The target was a halobacterial output domain-containing protein from Halobacteriales, or possibly just one domain of it. Its binding site combined a helical patch rich in nonpolar side chains, a neighboring beta strand, and the charged loop leading into that strand.

Target sequence: MQTPIETELTYRIDDDQSASEAVLDAVAERVGVDVLDLSTPLYDAVDPEALDAFYRTSGDERAATRVSFEYCGYEVTVSGDGTVALDAVAGGDARLG

Starting design, a 63-residue minibinder: MRIRIEIPYDEMDEKKEEVIRQLIAAGMSEEEAEEVVEEIFEKGKEILSKTGKGTLIIEFPDD

A model of the two together, with the target as the first chain:
Amino acid sequence: MQTPIETELTYRIDDDQSASEAVLDAVAERVGVDVLDLSTPLYDAVDPEALDAFYRTSGDERAATRVSFEYCGYEVTVSGDGTVALDAVAGGDARLG
Amino acid sequence: MRIRIEIPYDEMDEKKEEVIRQLIAAGMSEEEAEEVVEEIFEKGKEILSKTGKGTLIIEFPDD
């Protein structure tokens, strides 16, 4: 029951996808639909070009930067080290499955 | 000791100088701290300006 300190669902951004694509994949998996069936385009929540640029420039070891925003009812955190973390703001009952 | 700074979008302009001071206190030169904050805040604003919501999070390792 003590999951908030270590367990958010995390996705690794693959080397052949953008940070925006990884966010879409992670959210679609948590919602349980294909990316094409998401009701809200990512452009409504953030600027995907800016998100991708942030990811490309903030992978340095001295400081870790992250940006957090709401998308499709989840709090999405994109880290410069190549991870996307989702926190189910409203859907806590089904957070694992 | 680790420094974690969470800056909500609507506080970014107000908190910019405070974040610069925190970086300087952590051992960064004033010039470097200003450049880093300016770059990071500019990018965070571009990402989050669509909704005007969200949070920029900066963590520094212990030094």

The binder's second helix lay against the target's helical patch, around V46, A50, L51 and F54, while its second strand made backbone hydrogen bonds with target A64, R66 and S68. All structures and binding effects here were computed, not measured, and should be read as predictions. Each mutant was made from the working design, the best so far, and compared with it.

## Mutant 1

R4Y with E32I was predicted to be neutral, and the starting design was retained. Tyrosine removed binder R4's positive charge from beside target R66, while isoleucine gave up binder E32's salt bridge to target R62. The two effects may have cancelled, or both may have been small.

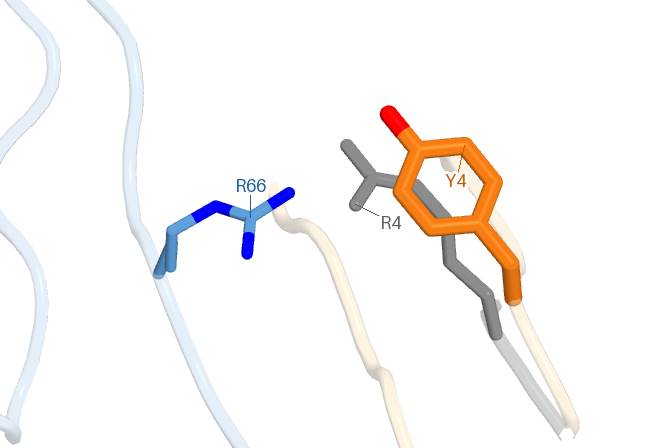
R4Y near target R66, with the old side chain in gray, the new one in orange and the target in blue. Each close-up shows one of several predicted models, with close polar atoms joined by dashes; a bond that most other predictions lack is treated as absent in the text.

## Mutant 2

E46D, I47R, K50R and I58T were predicted to impair binding severely and were dropped. No reliable complex emerged. Binder I47 had nestled among target V46, A50, L51, F54 and V67, nonpolar surroundings ill suited to a long, charged arginine. That made I47R a plausible culprit, though it was not tested alone.

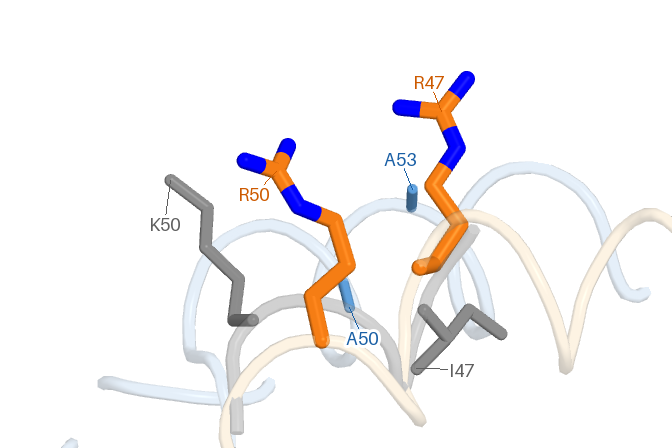
I47R and K50R near target A50 and A53, with the old binder overlaid on the new pose.

## Mutant 3

The mutant carrying L48M and E59Y was expected to be a weaker binder and was set aside. Methionine touched target V67 as leucine had. Tyrosine kept the backbone bond to target A64 and leaned on that residue, but lost the salt bridge to target R66. Binder E32's bridge to target R62 also vanished, so reduced charge pairing may have contributed.

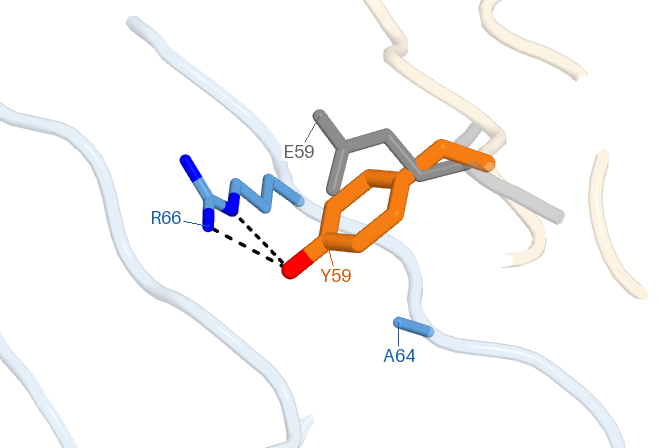
E59Y beside target A64 and R66.

## Mutant 4

I40K with K43I was predicted to improve binding, and this became the working design. On the binder's helix, K40 maintained contact with target T65 and added a salt bridge to target E61. Binder I43 traded a hydrogen bond to target T57 for packing against target F54. The pair apparently matched charge to charge and hydrocarbon to aromatic ring, though neither could be credited alone.

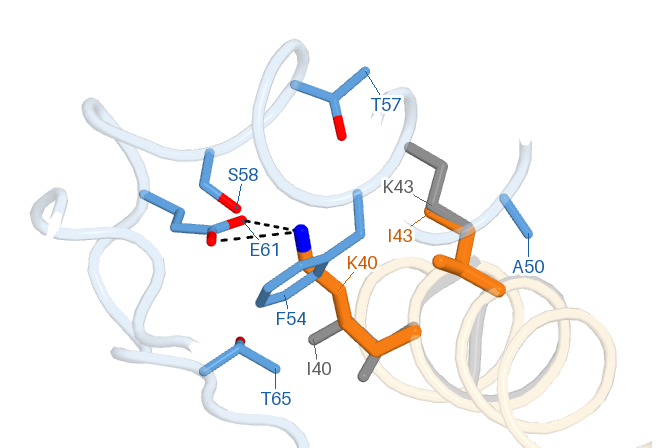
I40K and K43I among target F54, T57, E61 and T65.

## Mutant 5

I57D and F60L were predicted to be harmless but were not adopted. On the binder's strand, aspartate preserved the backbone bond to target R66 and added a salt bridge with it. Leucine, however, lost contact with target R62, and binder K40 lost its bridge to target E61, perhaps offsetting the gain.

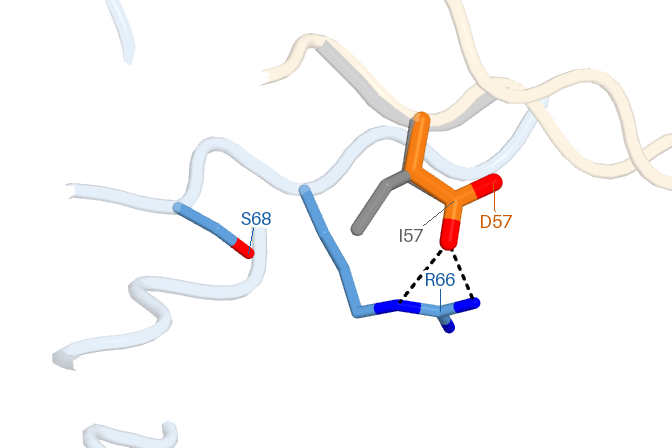
I57D alongside target R66 and S68.

## Mutant 6

K40M with L56P was predicted to be strongly deleterious and was discarded. The binder could not be placed with confidence. Its L56 had only grazed the target, but proline lacks an amide hydrogen and constrains the backbone, so it probably disturbed the pairing strand. Methionine also removed the charge facing target E61.

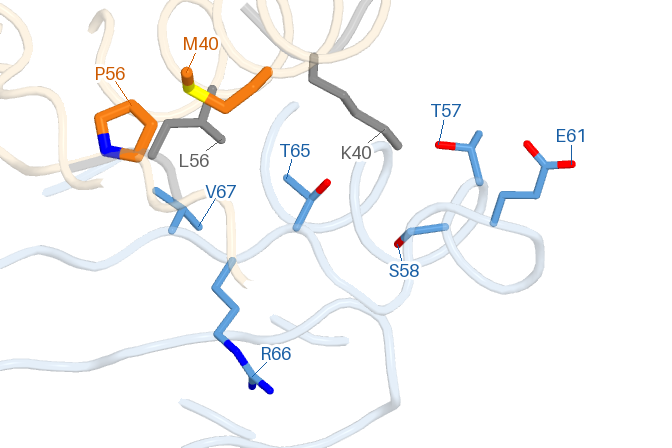
K40M and L56P with target E61, T65, R66 and V67.

## Mutant 7

K40I plus E59I was about level by the score, so the working design stood. The salt bridges to target E61 and R66 disappeared, yet the isoleucines rested against target T65 and R66, and the backbone bond to target A64 survived. Neither bridge seemed indispensable in this setting.

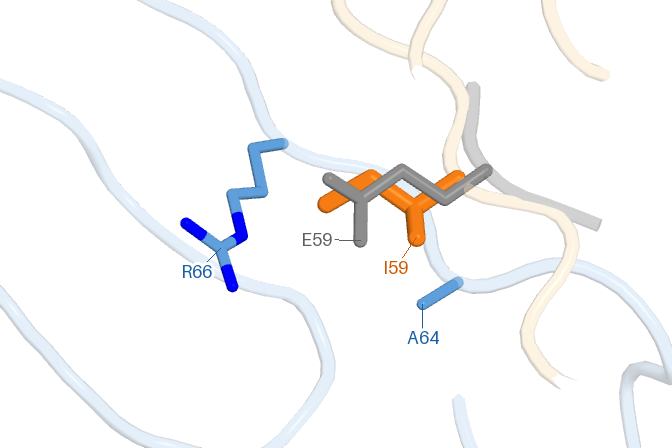
E59I next to target A64 and R66.

## Mutant 8

Together, L48W, I57T, I58T and E59Y were predicted to be very harmful and were rejected. The modelled complex was too uncertain to interpret. Tryptophan may have been too bulky where binder L48 met target V67, while the strand substitutions altered both side chains that had engaged target R66.

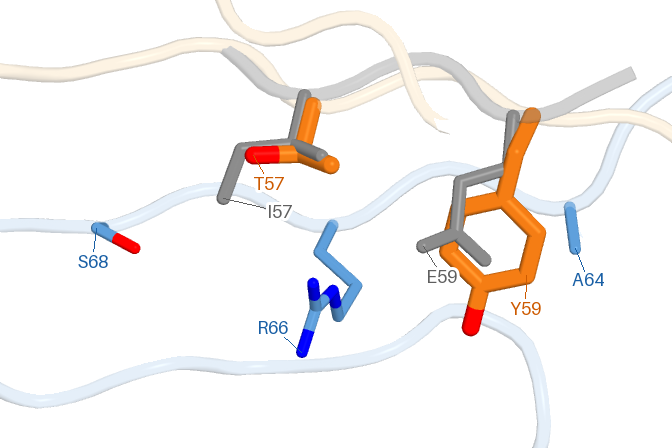
E59Y and I57T near target A64, R66 and S68.

## Mutant 9

With I47Y and T55L, the design was expected to be a much weaker binder and was not kept. No dependable binding arrangement was found. Tyrosine's large ring may have overfilled the pocket around binder I47, although the simultaneous change at binder T55, which had paired with target S68, could also have mattered.

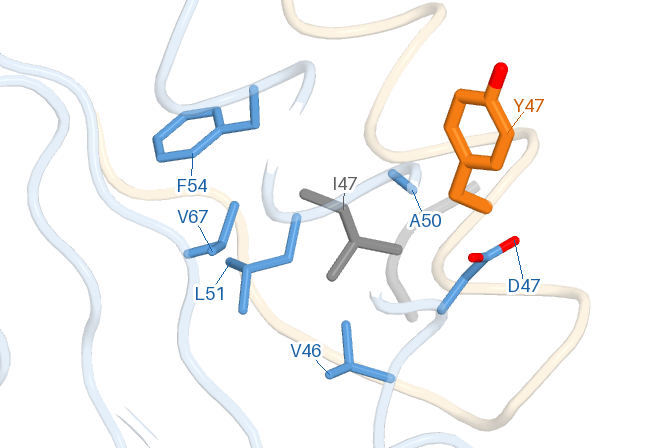
I47Y amid target V46, D47, A50, L51, F54 and V67.

## Mutant 10

K40Y with G54L was far inferior by the score and was abandoned. Tyrosine touched target E61 and T65 but could form no salt bridge. Binder K50 and T51 lost their contacts with target A45, V46 and D47, suggesting that replacing the flexible loop glycine may have displaced the nearby end of the helix.

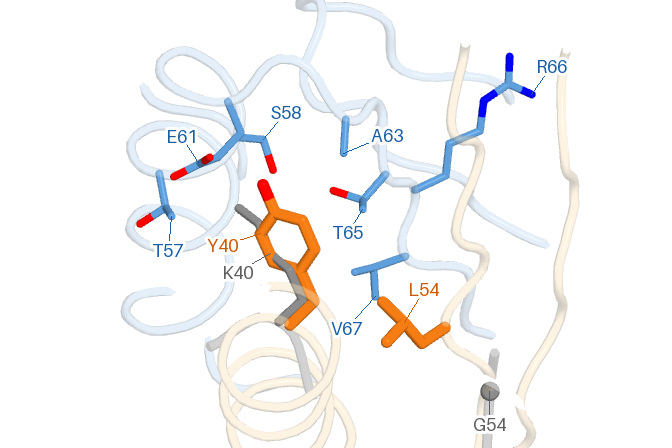
K40Y and G54L with target E61, T65, R66 and V67.

## Mutant 11

T51R, L56V, F60W and P61W were predicted to be neutral overall, and none was carried forward. Binder R51 hydrogen-bonded to the backbone of target D44, and binder W61 gained a backbone bond to target R62, while binder W60 no longer packed on that arginine. The new bonds brought no clear predicted advantage, for reasons the contacts left open.

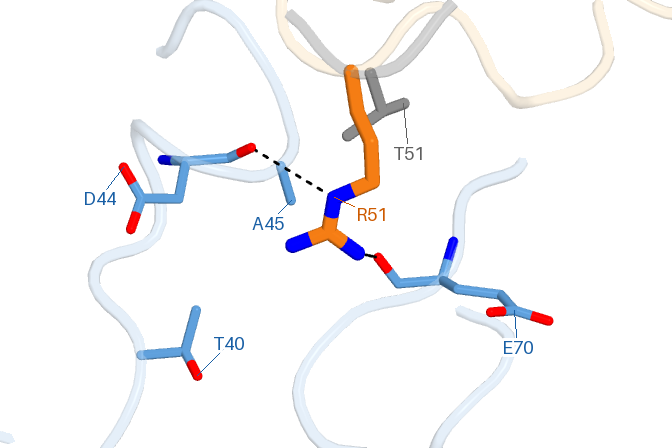
T51R near target T40, D44, A45 and E70.

## Mutant 12

The combination of I47S and L56F was predicted to be harmless, leaving the working design in place. Serine retained the backbone bond to target D47 but no longer reached target V46, F54 or V67. From the binder's strand, phenylalanine now covered target F54, T65 and V67, possibly compensating for the smaller pocket residue.

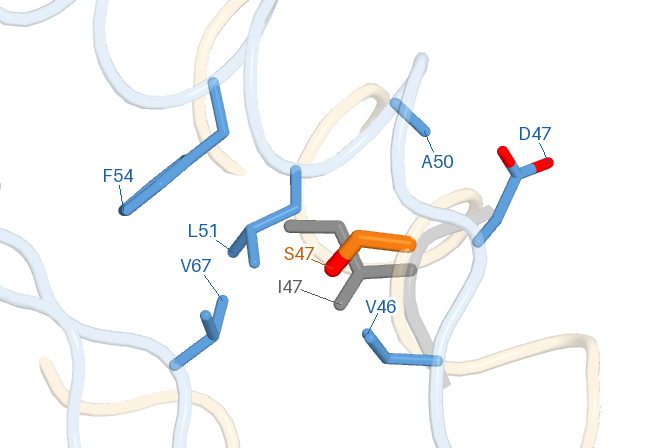
I47S among target V46, D47, A50, L51, F54 and V67.

## Mutant 13

I47V and F60Y were predicted to be beneficial and entered the working design. Valine still fitted against target V46, A50 and L51, though it gave up target F54 and V67. Tyrosine preserved the ring's contacts with target R62 and A63 and added a hydrogen bond to that arginine. This bond was a plausible source of the gain, but the substitutions were not separated.

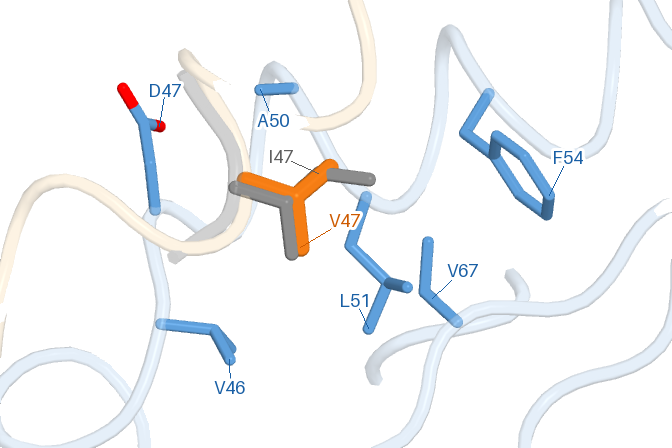
I47V facing target V46, D47, A50, L51, F54 and V67.

## Mutant 14

K40A with I43K was predicted to leave binding about unchanged and was not retained. Binder K40 had by now settled against target F54 and T65 and hydrogen-bonded to target S58, and alanine surrendered nearly all of this. Binder K43 kept contact with target F54 while hydrogen-bonding to target T57, so one lysine may have stood in for the other.

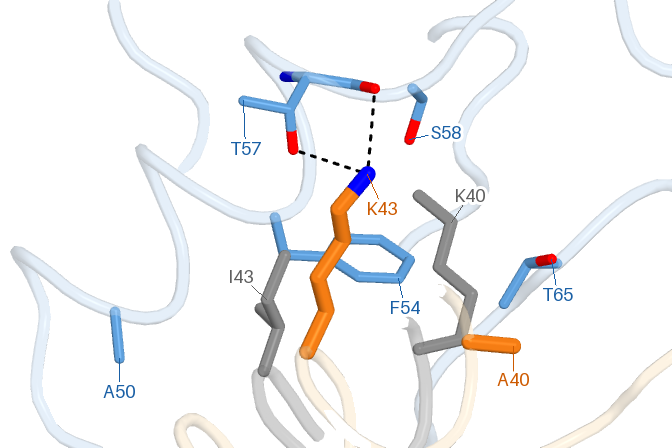
I43K and K40A near target F54, T57, S58 and T65.

## Mutant 15

K40I and Y60F were predicted to impair binding greatly and were dropped. Hydrogen bonds to target S58 and R62 were lost, along with these positions' packing on target F54 and R62 and binder V47's backbone bond to target D47. Both incoming residues had been tolerated earlier, so their cost probably depended on context, perhaps on the smaller valine now at binder position 47.

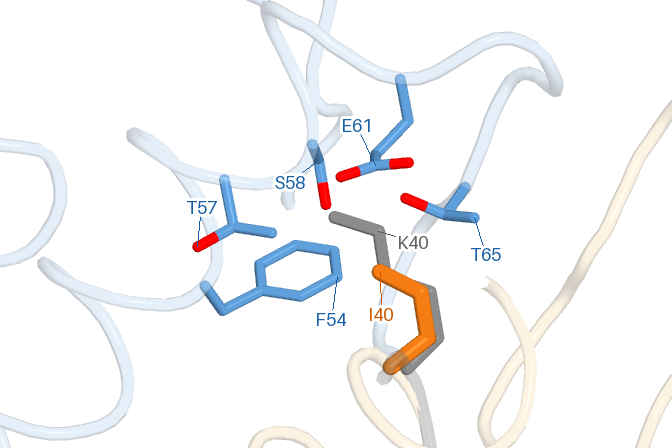
K40I beside target F54, T57, S58, E61 and T65.

## Mutant 16

V36L, G44A, E46K and D62N were predicted to be helpful, and all joined the working design. Binder L36 reached target E61. Binder N62, unlike the aspartate, hydrogen-bonded to the backbones of target E61 and R62 and lay against target R62, A63 and A64. Removing a negative charge may have let the binder's tail approach the target's glutamate. Binder A44 and K46 made little or no contact, though indirect contributions remained possible.

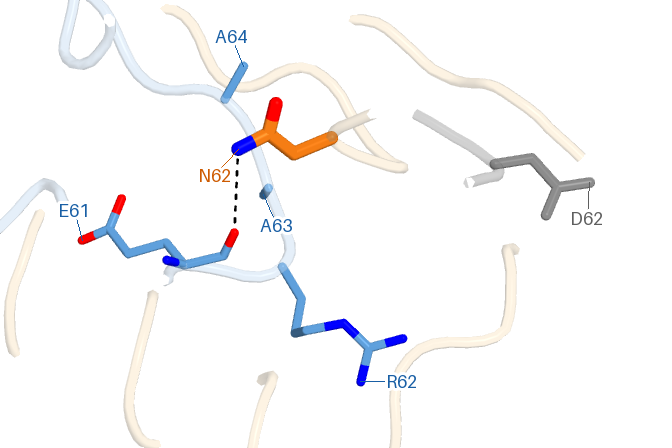
D62N with target E61, R62, A63 and A64, the old binder overlaid on the new pose.

## Mutant 17

E31K with E32D was predicted to be neutral and was not adopted. Binder position 31 had no lasting contact with the target either way. At binder position 32, the shorter aspartate lost packing against target R62 but preserved the salt bridge, apparently a conservative exchange.

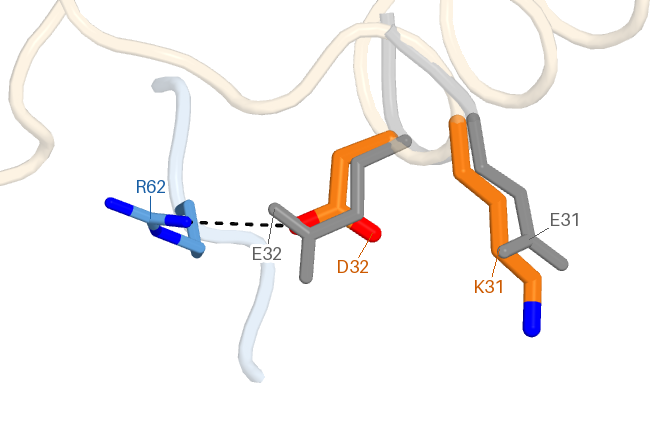
E32D and E31K with target R62.

## The final design

Mutant 16 was the best overall and was expected to be a much stronger binder than the starting design, with a confidently modelled interface. It carried V36L, I40K, K43I, G44A, E46K, I47V, F60Y and D62N.

Final sequence: MRIRIEIPYDEMDEKKEEVIRQLIAAGMSEEEAEELVEEKFEIAKKVLSKTGKGTLIIEYPND

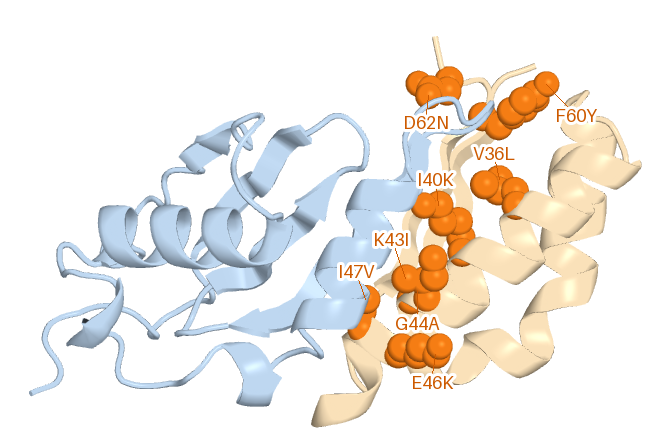
The final complex, with the target in pale blue, the binder in pale orange and side chains that differ from the start as orange spheres.

The predictions favored an intact binder strand, with positions 55, 57 and 59 pairing through their backbones with target S68, R66 and A64. Acidic residues or isoleucine were acceptable at binder 57 and 59. On the binder's helix, they favored a compact nonpolar residue such as valine at 47, flanked by I43 against target F54 and L48 against target V67. Lysine suited binder position 40, offering both a hydrocarbon stem for packing and a polar tip. Around the target's E61 to A64 loop, they favored binder L36, Y60 and N62, combining packing with uncharged hydrogen bonding.

Because substitutions always came in groups, these individual preferences remain inferences. With that caution, the predictions argued against arginine or tyrosine at binder 47, proline in the pairing strand, a bulky replacement for binder G54, and removing the polar groups at binder 40 and 60 together.